Mutations in a nanobody designed against a Terriglobia PIN domain protein

The target is a PIN domain protein from Terriglobia.

Target sequence: MVTYIDTNTVIFLHGGRLDRISTKAQGQIDTSDLAISPMVLLEIQMLYEKGKIKYDANRILSDLNQQIGLSVCQISMTSVVNSALAMSWTRDPGDRLITANAHANNESPLITSDRNIQDHYQNTIW

Starting nanobody, numbered sequentially along its chain: QVQLQESGGGLVQPGGSLRLSCAASGTNSKLLAMGWYRQAPGKERELVASIPLTGYTKYAESVEGRFTISRDNVKNTLYLQMNSLKPEDTAMYYCRDDISGSWGQGTQVTVSS

Predicted structure:
Amino acid sequence: MVTYIDTNTVIFLHGGRLDRISTKAQGQIDTSDLAISPMVLLEIQMLYEKGKIKYDANRILSDLNQQIGLSVCQISMTSVVNSALAMSWTRDPGDRLITANAHANNESPLITSDRNIQDHYQNTIW
Amino acid sequence: QVQLQESGGGLVQPGGSLRLSCAASGTNSKLLAMGWYRQAPGKERELVASIPLTGYTKYAESVEGRFTISRDNVKNTLYLQMNSLKPEDTAMYYCRDDISGSWGQGTQVTVSS
């Protein structure tokens, strides 16, 4: 089973901020194959460009691939967007596409501390 | 339920070396966060070295530069290379899965003339 991870959690993992990640989420990371939506890579890169984080998306992905086996999901954008069409509970394109990616992958688990996603996607882990 | 088995302990002279091993089995865990702990007679169990889920390995100040934690992901085995051993290193050494909280049975290390 593949577990998906949101942008903030990826950043905390890379920065070693394990104190910001719940015990339940850490357990899920330790027992699952791990992936991110390509949208997470884009969000990381934009944060880097704004000076909000120290490392770019390629560095973060490479490091976490080595440390915890993190990979990037390969399903079609059309499949993801089709799942996103019904997600009117958010107008944030990033949250919407990240959630839709997990949903389009057989409603896979999504690690997120975001309350709005937790309230509307049944298979969140935190 | 992870099962952990330590080995490699024994009696060694000051300045000597030992390599401890911890074999893990019986789990769906990737064993990403693991540590070595020790307990000397009359003392509380203390962290010696750990590999966290992500980030840098950690060492107790008293062992830094002398001990090295490592792992073999193919064999699911955690190691502790202990060099320049001192009498103060005498203790029961335990490995631990820091995610599940599971402990091994321990292996005795005794540093004595």

All structures and effects described here are predictions from a structural model, plausible but untested by experiment.

1. The starting design, the first parent, receives isoleucine in place of Leu31 and asparagine in place of Leu32. Both CDR1 leucines make backbone hydrogen bonds to target Asp30, and Leu32 also rests against target Ile29, Asp30 and Ile68. The pair is predicted to be very damaging, leaving no reliable binding geometry. Polar asparagine may suit this largely hydrophobic patch poorly, though the two effects cannot be separated.

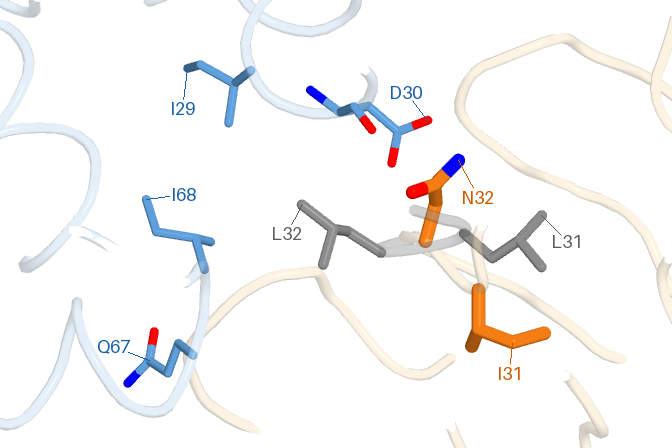
Ile31 and Asn32 overlaid on the parent's pose near target Ile29, Asp30 and Ile68, with old side chains gray, new ones orange and target residues blue. The close-ups each come from a single predicted structure, whose polar contacts are dashed; the discussion ignores those that don't recur across predictions.

2. Arginine in place of Gly55 alters a CDR2 residue that only grazes target Gln67. Predicted binding is much weaker, and the nanobody cannot be placed with confidence. Arginine may crowd the interface, or the loop may need glycine's backbone freedom.

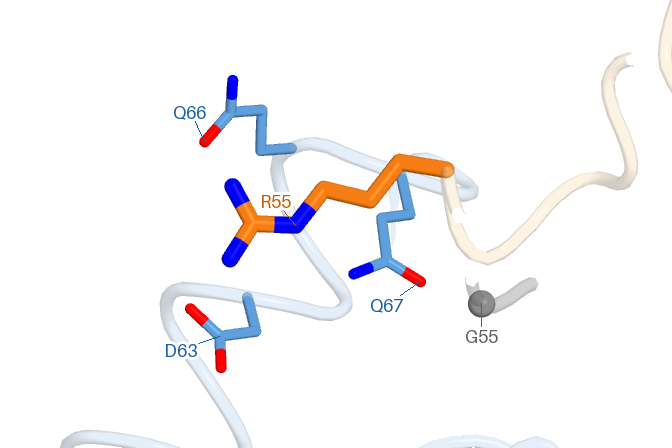
Arginine in place of Gly55, overlaid on the parent's pose near target Asp63, Gln66 and Gln67.

3. This mutant carries isoleucine in place of Pro52, a CDR2 residue in faint contact with target Leu18. The result is a large predicted gain. Ile52 lies against target Gly16 and Leu18, while binder Tyr56 gains contact with target Gly15 and Gly16. The branched hydrocarbon probably fills the space better, and removing proline may let the loop adjust. This mutant becomes the parent.

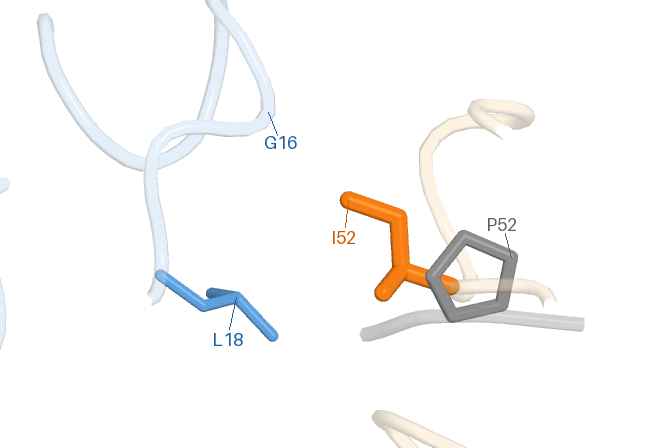
Isoleucine in place of Pro52, with target Gly16 and Leu18.

4. Valine in place of Leu31 accompanies lysine in place of Ile99. Leu31 bonds through its backbone to target Asp30, and Ile99, in CDR3, leans on target Gln26 and Asp30. A large predicted loss follows, with no well-defined complex. Any attraction of lysine to the aspartate may fail to replace isoleucine's packing, or valine may distort CDR1.

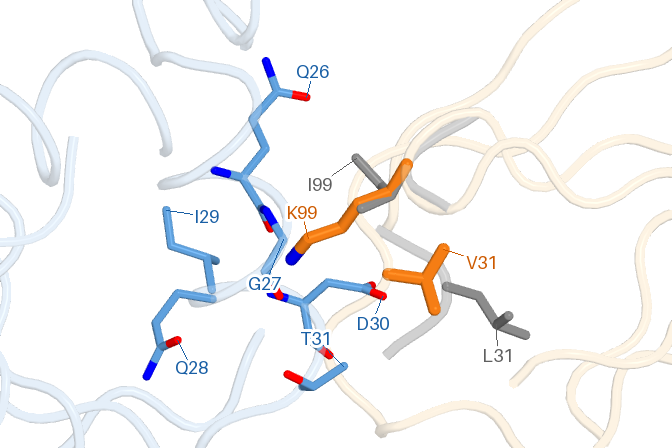
Val31 and Lys99 overlaid on the parent's pose near target Gln26, Asp30 and Thr31.

5. The mutations are lysine in place of Ser29, which hydrogen-bonds to target Asp30, and phenylalanine in place of Ile52, which touches target Gly16 and Leu18. Together they are predicted to be severely damaging, and the binding orientation becomes uncertain. Losing serine's short-range bond or forcing a ring into isoleucine's space could each be responsible.

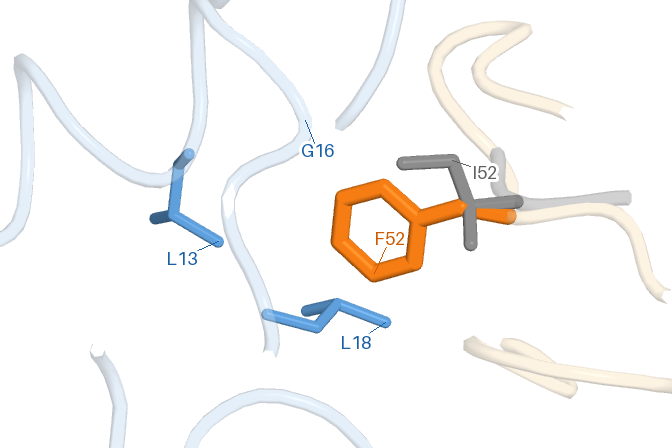
Phenylalanine in place of Ile52, with target Leu13, Gly16 and Leu18.

6. Serine in place of Leu32 changes a side chain that, in this parent, meets target Leu18, Ile29 and Asp30. Predicted binding is far weaker, with no dependable placement. Serine could still offer a backbone hydrogen bond, so the likely cause is the loss of leucine's hydrophobic bulk.

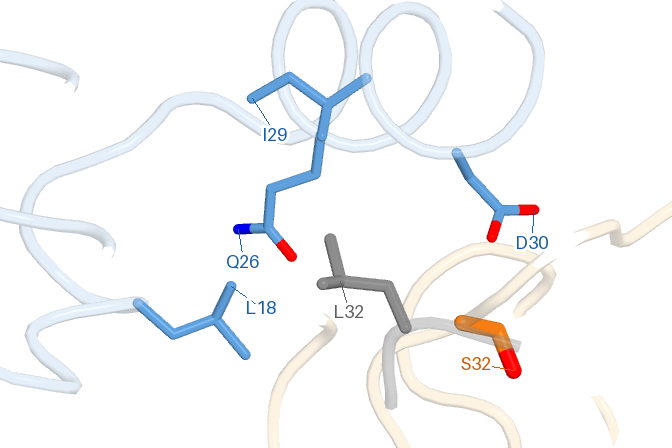
Serine in place of Leu32, with target Leu18, Ile29 and Asp30.

7. Glutamate in place of Lys30 is paired with leucine in place of Ile99. Lys30 hydrogen-bonds to the backbone of target Ile29 and Ser32, bonds through its own backbone to target Asp30, and lies against that aspartate and target Ile68. Ile99 touches target Gln26 and Asp30. The predicted loss is large, and no convincing complex emerges. Glutamate cannot donate lysine's hydrogen bonds and may be repelled by the aspartate, although Leu99 could also contribute.

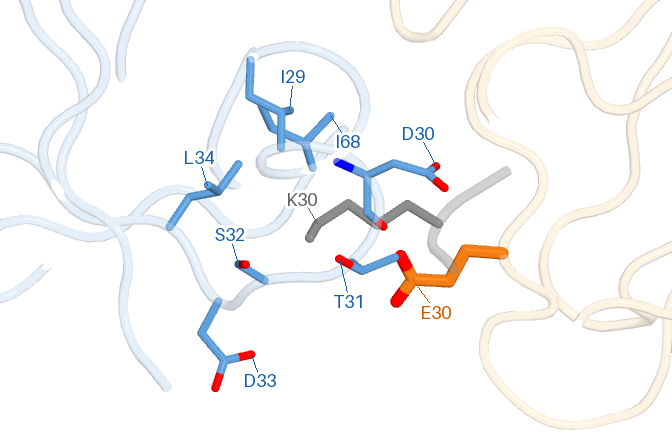
Glutamate in place of Lys30, overlaid on the parent's pose near target Ile29, Asp30 and Ser32.

8. Valine in place of Leu32 puts another hydrocarbon at the position touching target Leu18, Ile29 and Asp30. It is predicted to be very damaging, leaving the interface unresolved. Hydrophobicity alone appears insufficient: valine is shorter and branches closer to the backbone, so it probably cannot reach the same surface.

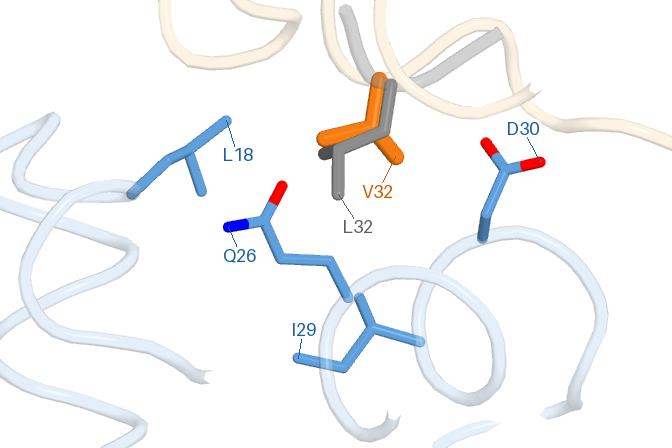
Valine in place of Leu32, with target Leu18, Ile29 and Asp30.

9. This mutant has leucine in place of Ala33, which brushes target Leu18, and glutamate in place of Thr54, which rests on target Gln67. Predicted binding is weaker. Leu33 packs against target Leu18, Glu54 still meets target Gln67, and binder Tyr56 reaches target His14, but binder Leu53 loses target Ile68. That lost hydrophobic contact may outweigh the additions, though neither mutation can be singled out.

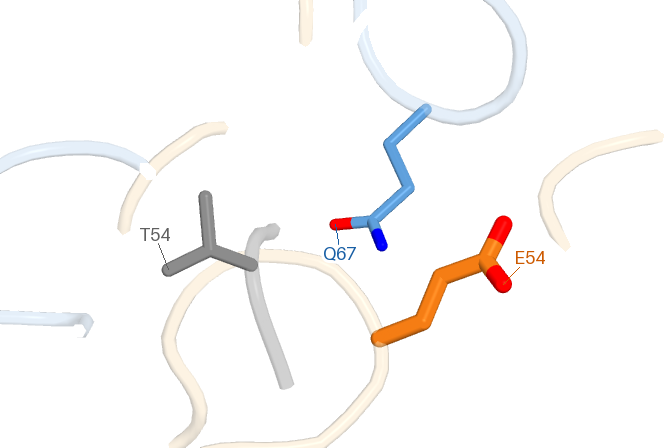
Glutamate in place of Thr54 beside target Gln67, with the parent overlaid on the mutant's pose.

10. Leucine in place of Lys30 alters the residue that bonds to target Ile29, Asp30 and Ser32 and touches target Ile68. The outcome is a large predicted loss, without a trustworthy binding mode. Leucine offers hydrocarbon but no amino group, suggesting that lysine's reach and its bonds to backbone carbonyls matter.

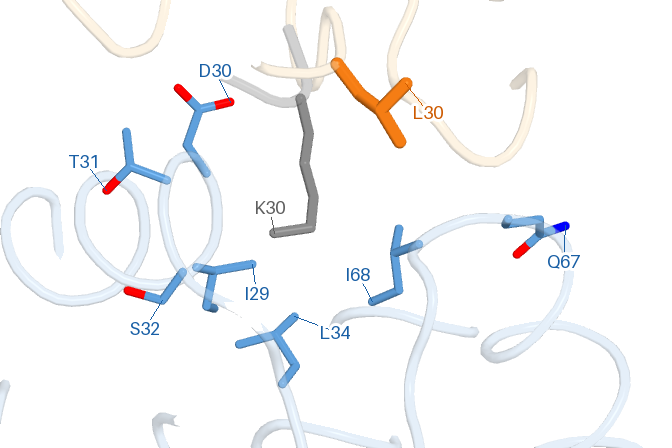
Leucine in place of Lys30, overlaid on the parent's pose near target Ile29, Asp30, Ser32 and Ile68.

11. Aspartate in place of Tyr56 changes a CDR2 residue lying over target Gly15 and Gly16. The mutation is predicted to be tolerated, with essentially no change. Asp56 makes no lasting contact. Binder Leu53 trades target Gln67 for Leu18, while binder Leu32 loses target Leu18 and its backbone bond to target Asp30. The tyrosine ring seems dispensable, but the parent is retained.

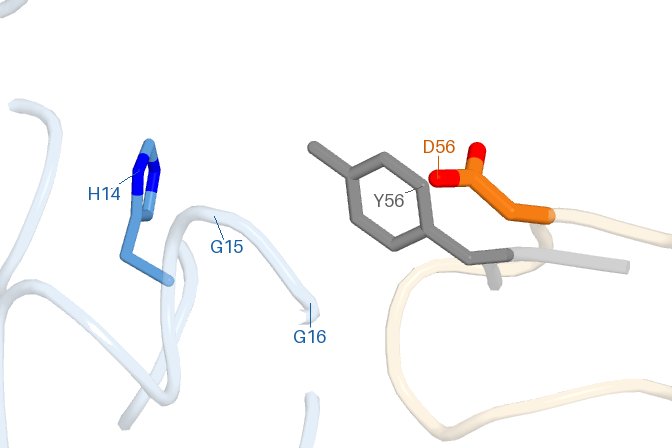
Aspartate in place of Tyr56, with target His14, Gly15 and Gly16.

12. Phenylalanine in place of Leu53 enlarges a CDR2 side chain that touches target Gln67 and Ile68. It is predicted to be advantageous. Phe53 keeps both contacts and adds target Leu13 and Leu18. The ring probably bridges these hydrophobic helix residues well enough to offset the contacts that binder Leu32, Thr54 and Tyr56 lose with target Leu18, Gln67 and Gly15, respectively. Phe53 joins Ile52 in the parent.

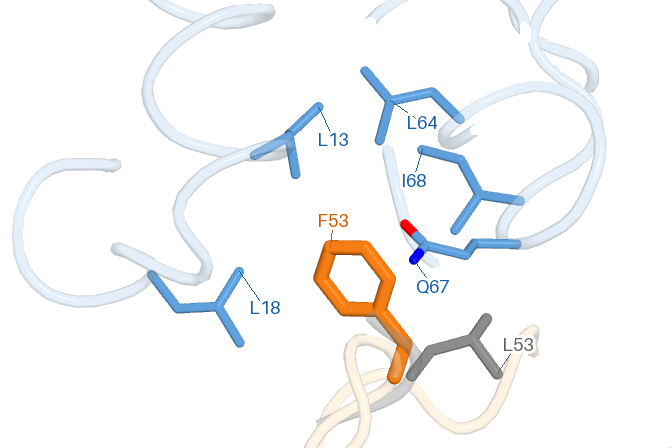
Phenylalanine in place of Leu53, with target Leu13, Leu18, Gln67 and Ile68.

13. Tyrosine in place of Phe53 comes with asparagine in place of Tyr56. Phe53 contacts target Leu13, Leu18, Gln67 and Ile68, whereas Tyr56 now only skims target Gly15. Predicted binding is stronger. Tyr53 packs against target Leu13, Leu18 and Ile68 and hydrogen-bonds to the Leu13 backbone, while Asn56 has no steady partner. The added hydroxyl is a plausible cause, although its effect is not isolated. Both mutations pass into the parent.

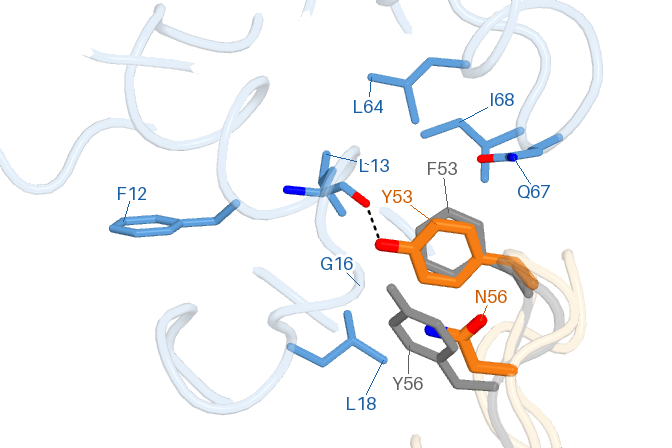
Tyr53 and Asn56 in place of Phe53 and Tyr56, with target Leu13, Gly16, Leu18 and Ile68.

14. Lysine in place of Tyr53 changes the residue set among target Leu13, Leu18 and Ile68. This brings a predicted loss. Lys53 gives up that packing and the Leu13 hydrogen bond, bonding instead to the backbone of target Gln67. Binder Leu32 and Ile52 gain contact with target Leu18, and Leu32 regains its bond to target Asp30 but loses target Ile29. A flexible, charged chain probably covers this hydrophobic patch less well than a ring.

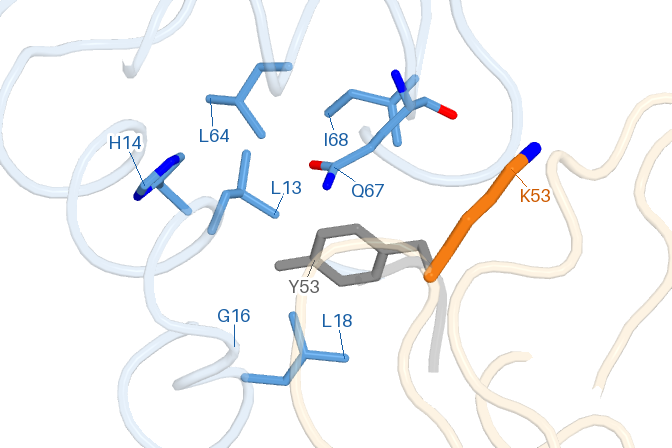
Lysine in place of Tyr53, with target Leu13, Leu18, Gln67 and Ile68.

15. The mutation is histidine in place of Thr54, which lightly touches target Leu13, His14, Gly16 and Gln67. It is predicted to be very damaging. Yet His54 hydrogen-bonds to the backbone of target His14 and rests on target Gly16, while binder Asn28 and Leu32 gain hydrogen bonds to target Thr31 and Asp30, respectively. These contacts do not explain the loss.

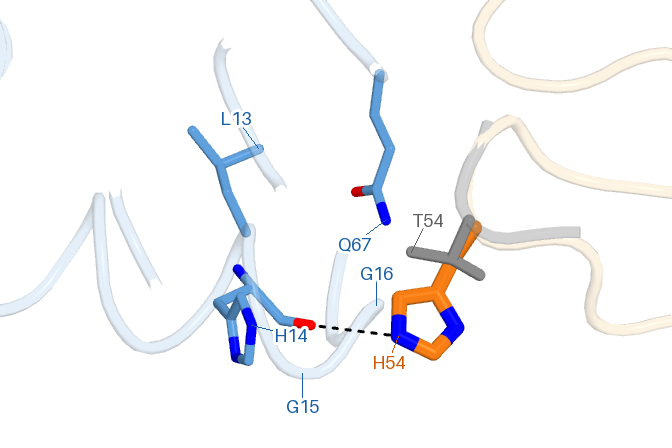
Histidine in place of Thr54, with target Leu13, His14, Gly16 and Gln67.

16. Histidine in place of Leu32 introduces a ring where leucine meets target Ile29 and Asp30. Predicted binding is much weaker, and the nanobody's position is uncertain. The flat, polar imidazole presumably cannot reproduce leucine's aliphatic fit.

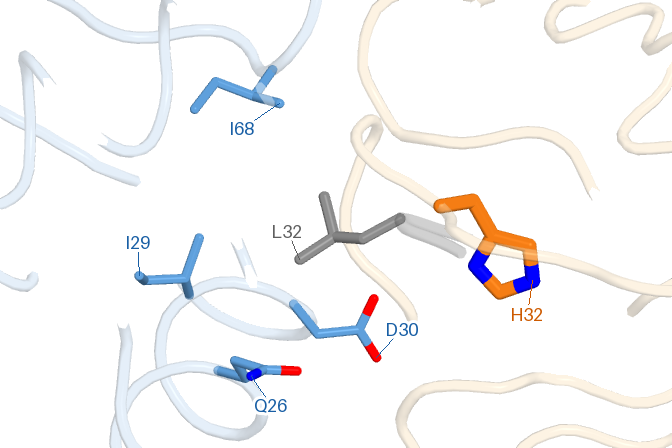
Histidine in place of Leu32, overlaid on the parent's pose near target Ile29, Asp30 and Ile68.

17. Tyrosine in place of Lys30 is combined with asparagine in place of Leu32. Lys30 bonds to target Ile29, Asp30 and Ser32 and touches target Leu34 and Ile68, while Leu32 lies against target Ile29 and Asp30. A large predicted loss results, with no settled arrangement of the two proteins. Either mutation might suffice, since single replacements at both positions are also predicted to be very damaging.

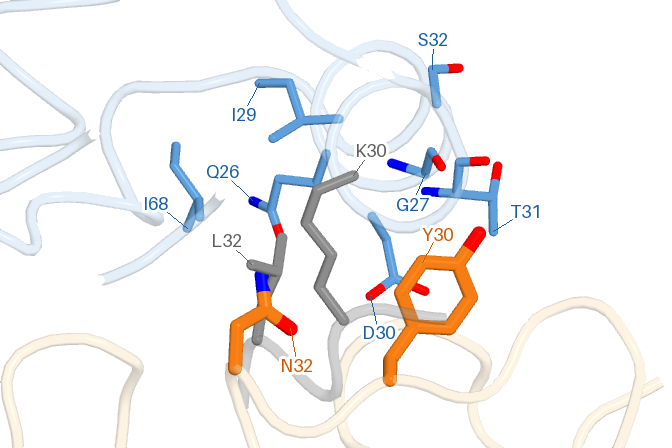
Tyr30 and Asn32 overlaid on the parent's pose near target Ile29, Asp30, Ser32 and Ile68.

The best design is mutant 13, which carries isoleucine in place of Pro52, tyrosine in place of Leu53 and asparagine in place of Tyr56. Its predicted binding is much stronger than that of the starting nanobody, and its interface is modelled with confidence.

Final sequence: QVQLQESGGGLVQPGGSLRLSCAASGTNSKLLAMGWYRQAPGKERELVASIIYTGNTKYAESVEGRFTISRDNVKNTLYLQMNSLKPEDTAMYYCRDDISGSWGQGTQVTVSS

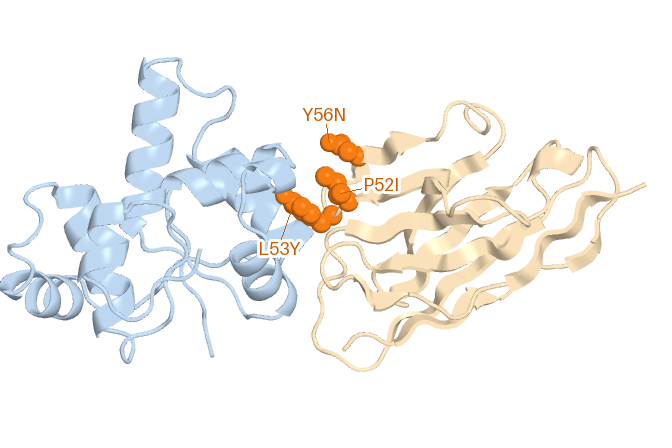
The whole final complex, with the target pale blue, the binder pale orange and side chains that differ from the start as orange spheres.

The predictions favor a binder whose CDR1 holds the region around target Asp30. Binder Ser29 and the backbone of Lys30 and Leu31 hydrogen-bond to that aspartate, and Ile99 of CDR3 packs against it. The clearest preferences are for lysine at binder position 30, which reaches the target backbone, and leucine at 32, which covers target Ile29. Binder Ser29, Leu31 and Ile99 are changed only in pairs of mutations, so keeping them is prudent but less firmly supported.

In CDR2, the predictions favor isoleucine at 52 and an aromatic ring at 53 against target Leu13, Leu18 and Ile68, where tyrosine can also bond to the backbone. Binder position 56 accepts small polar residues. The predictions argue against shorter or polar side chains at binder position 32, loss of the amino group at 30, lysine at 53, and bulky replacements such as histidine at 54 or arginine at 55. Added contacts alone do not ensure a predicted gain.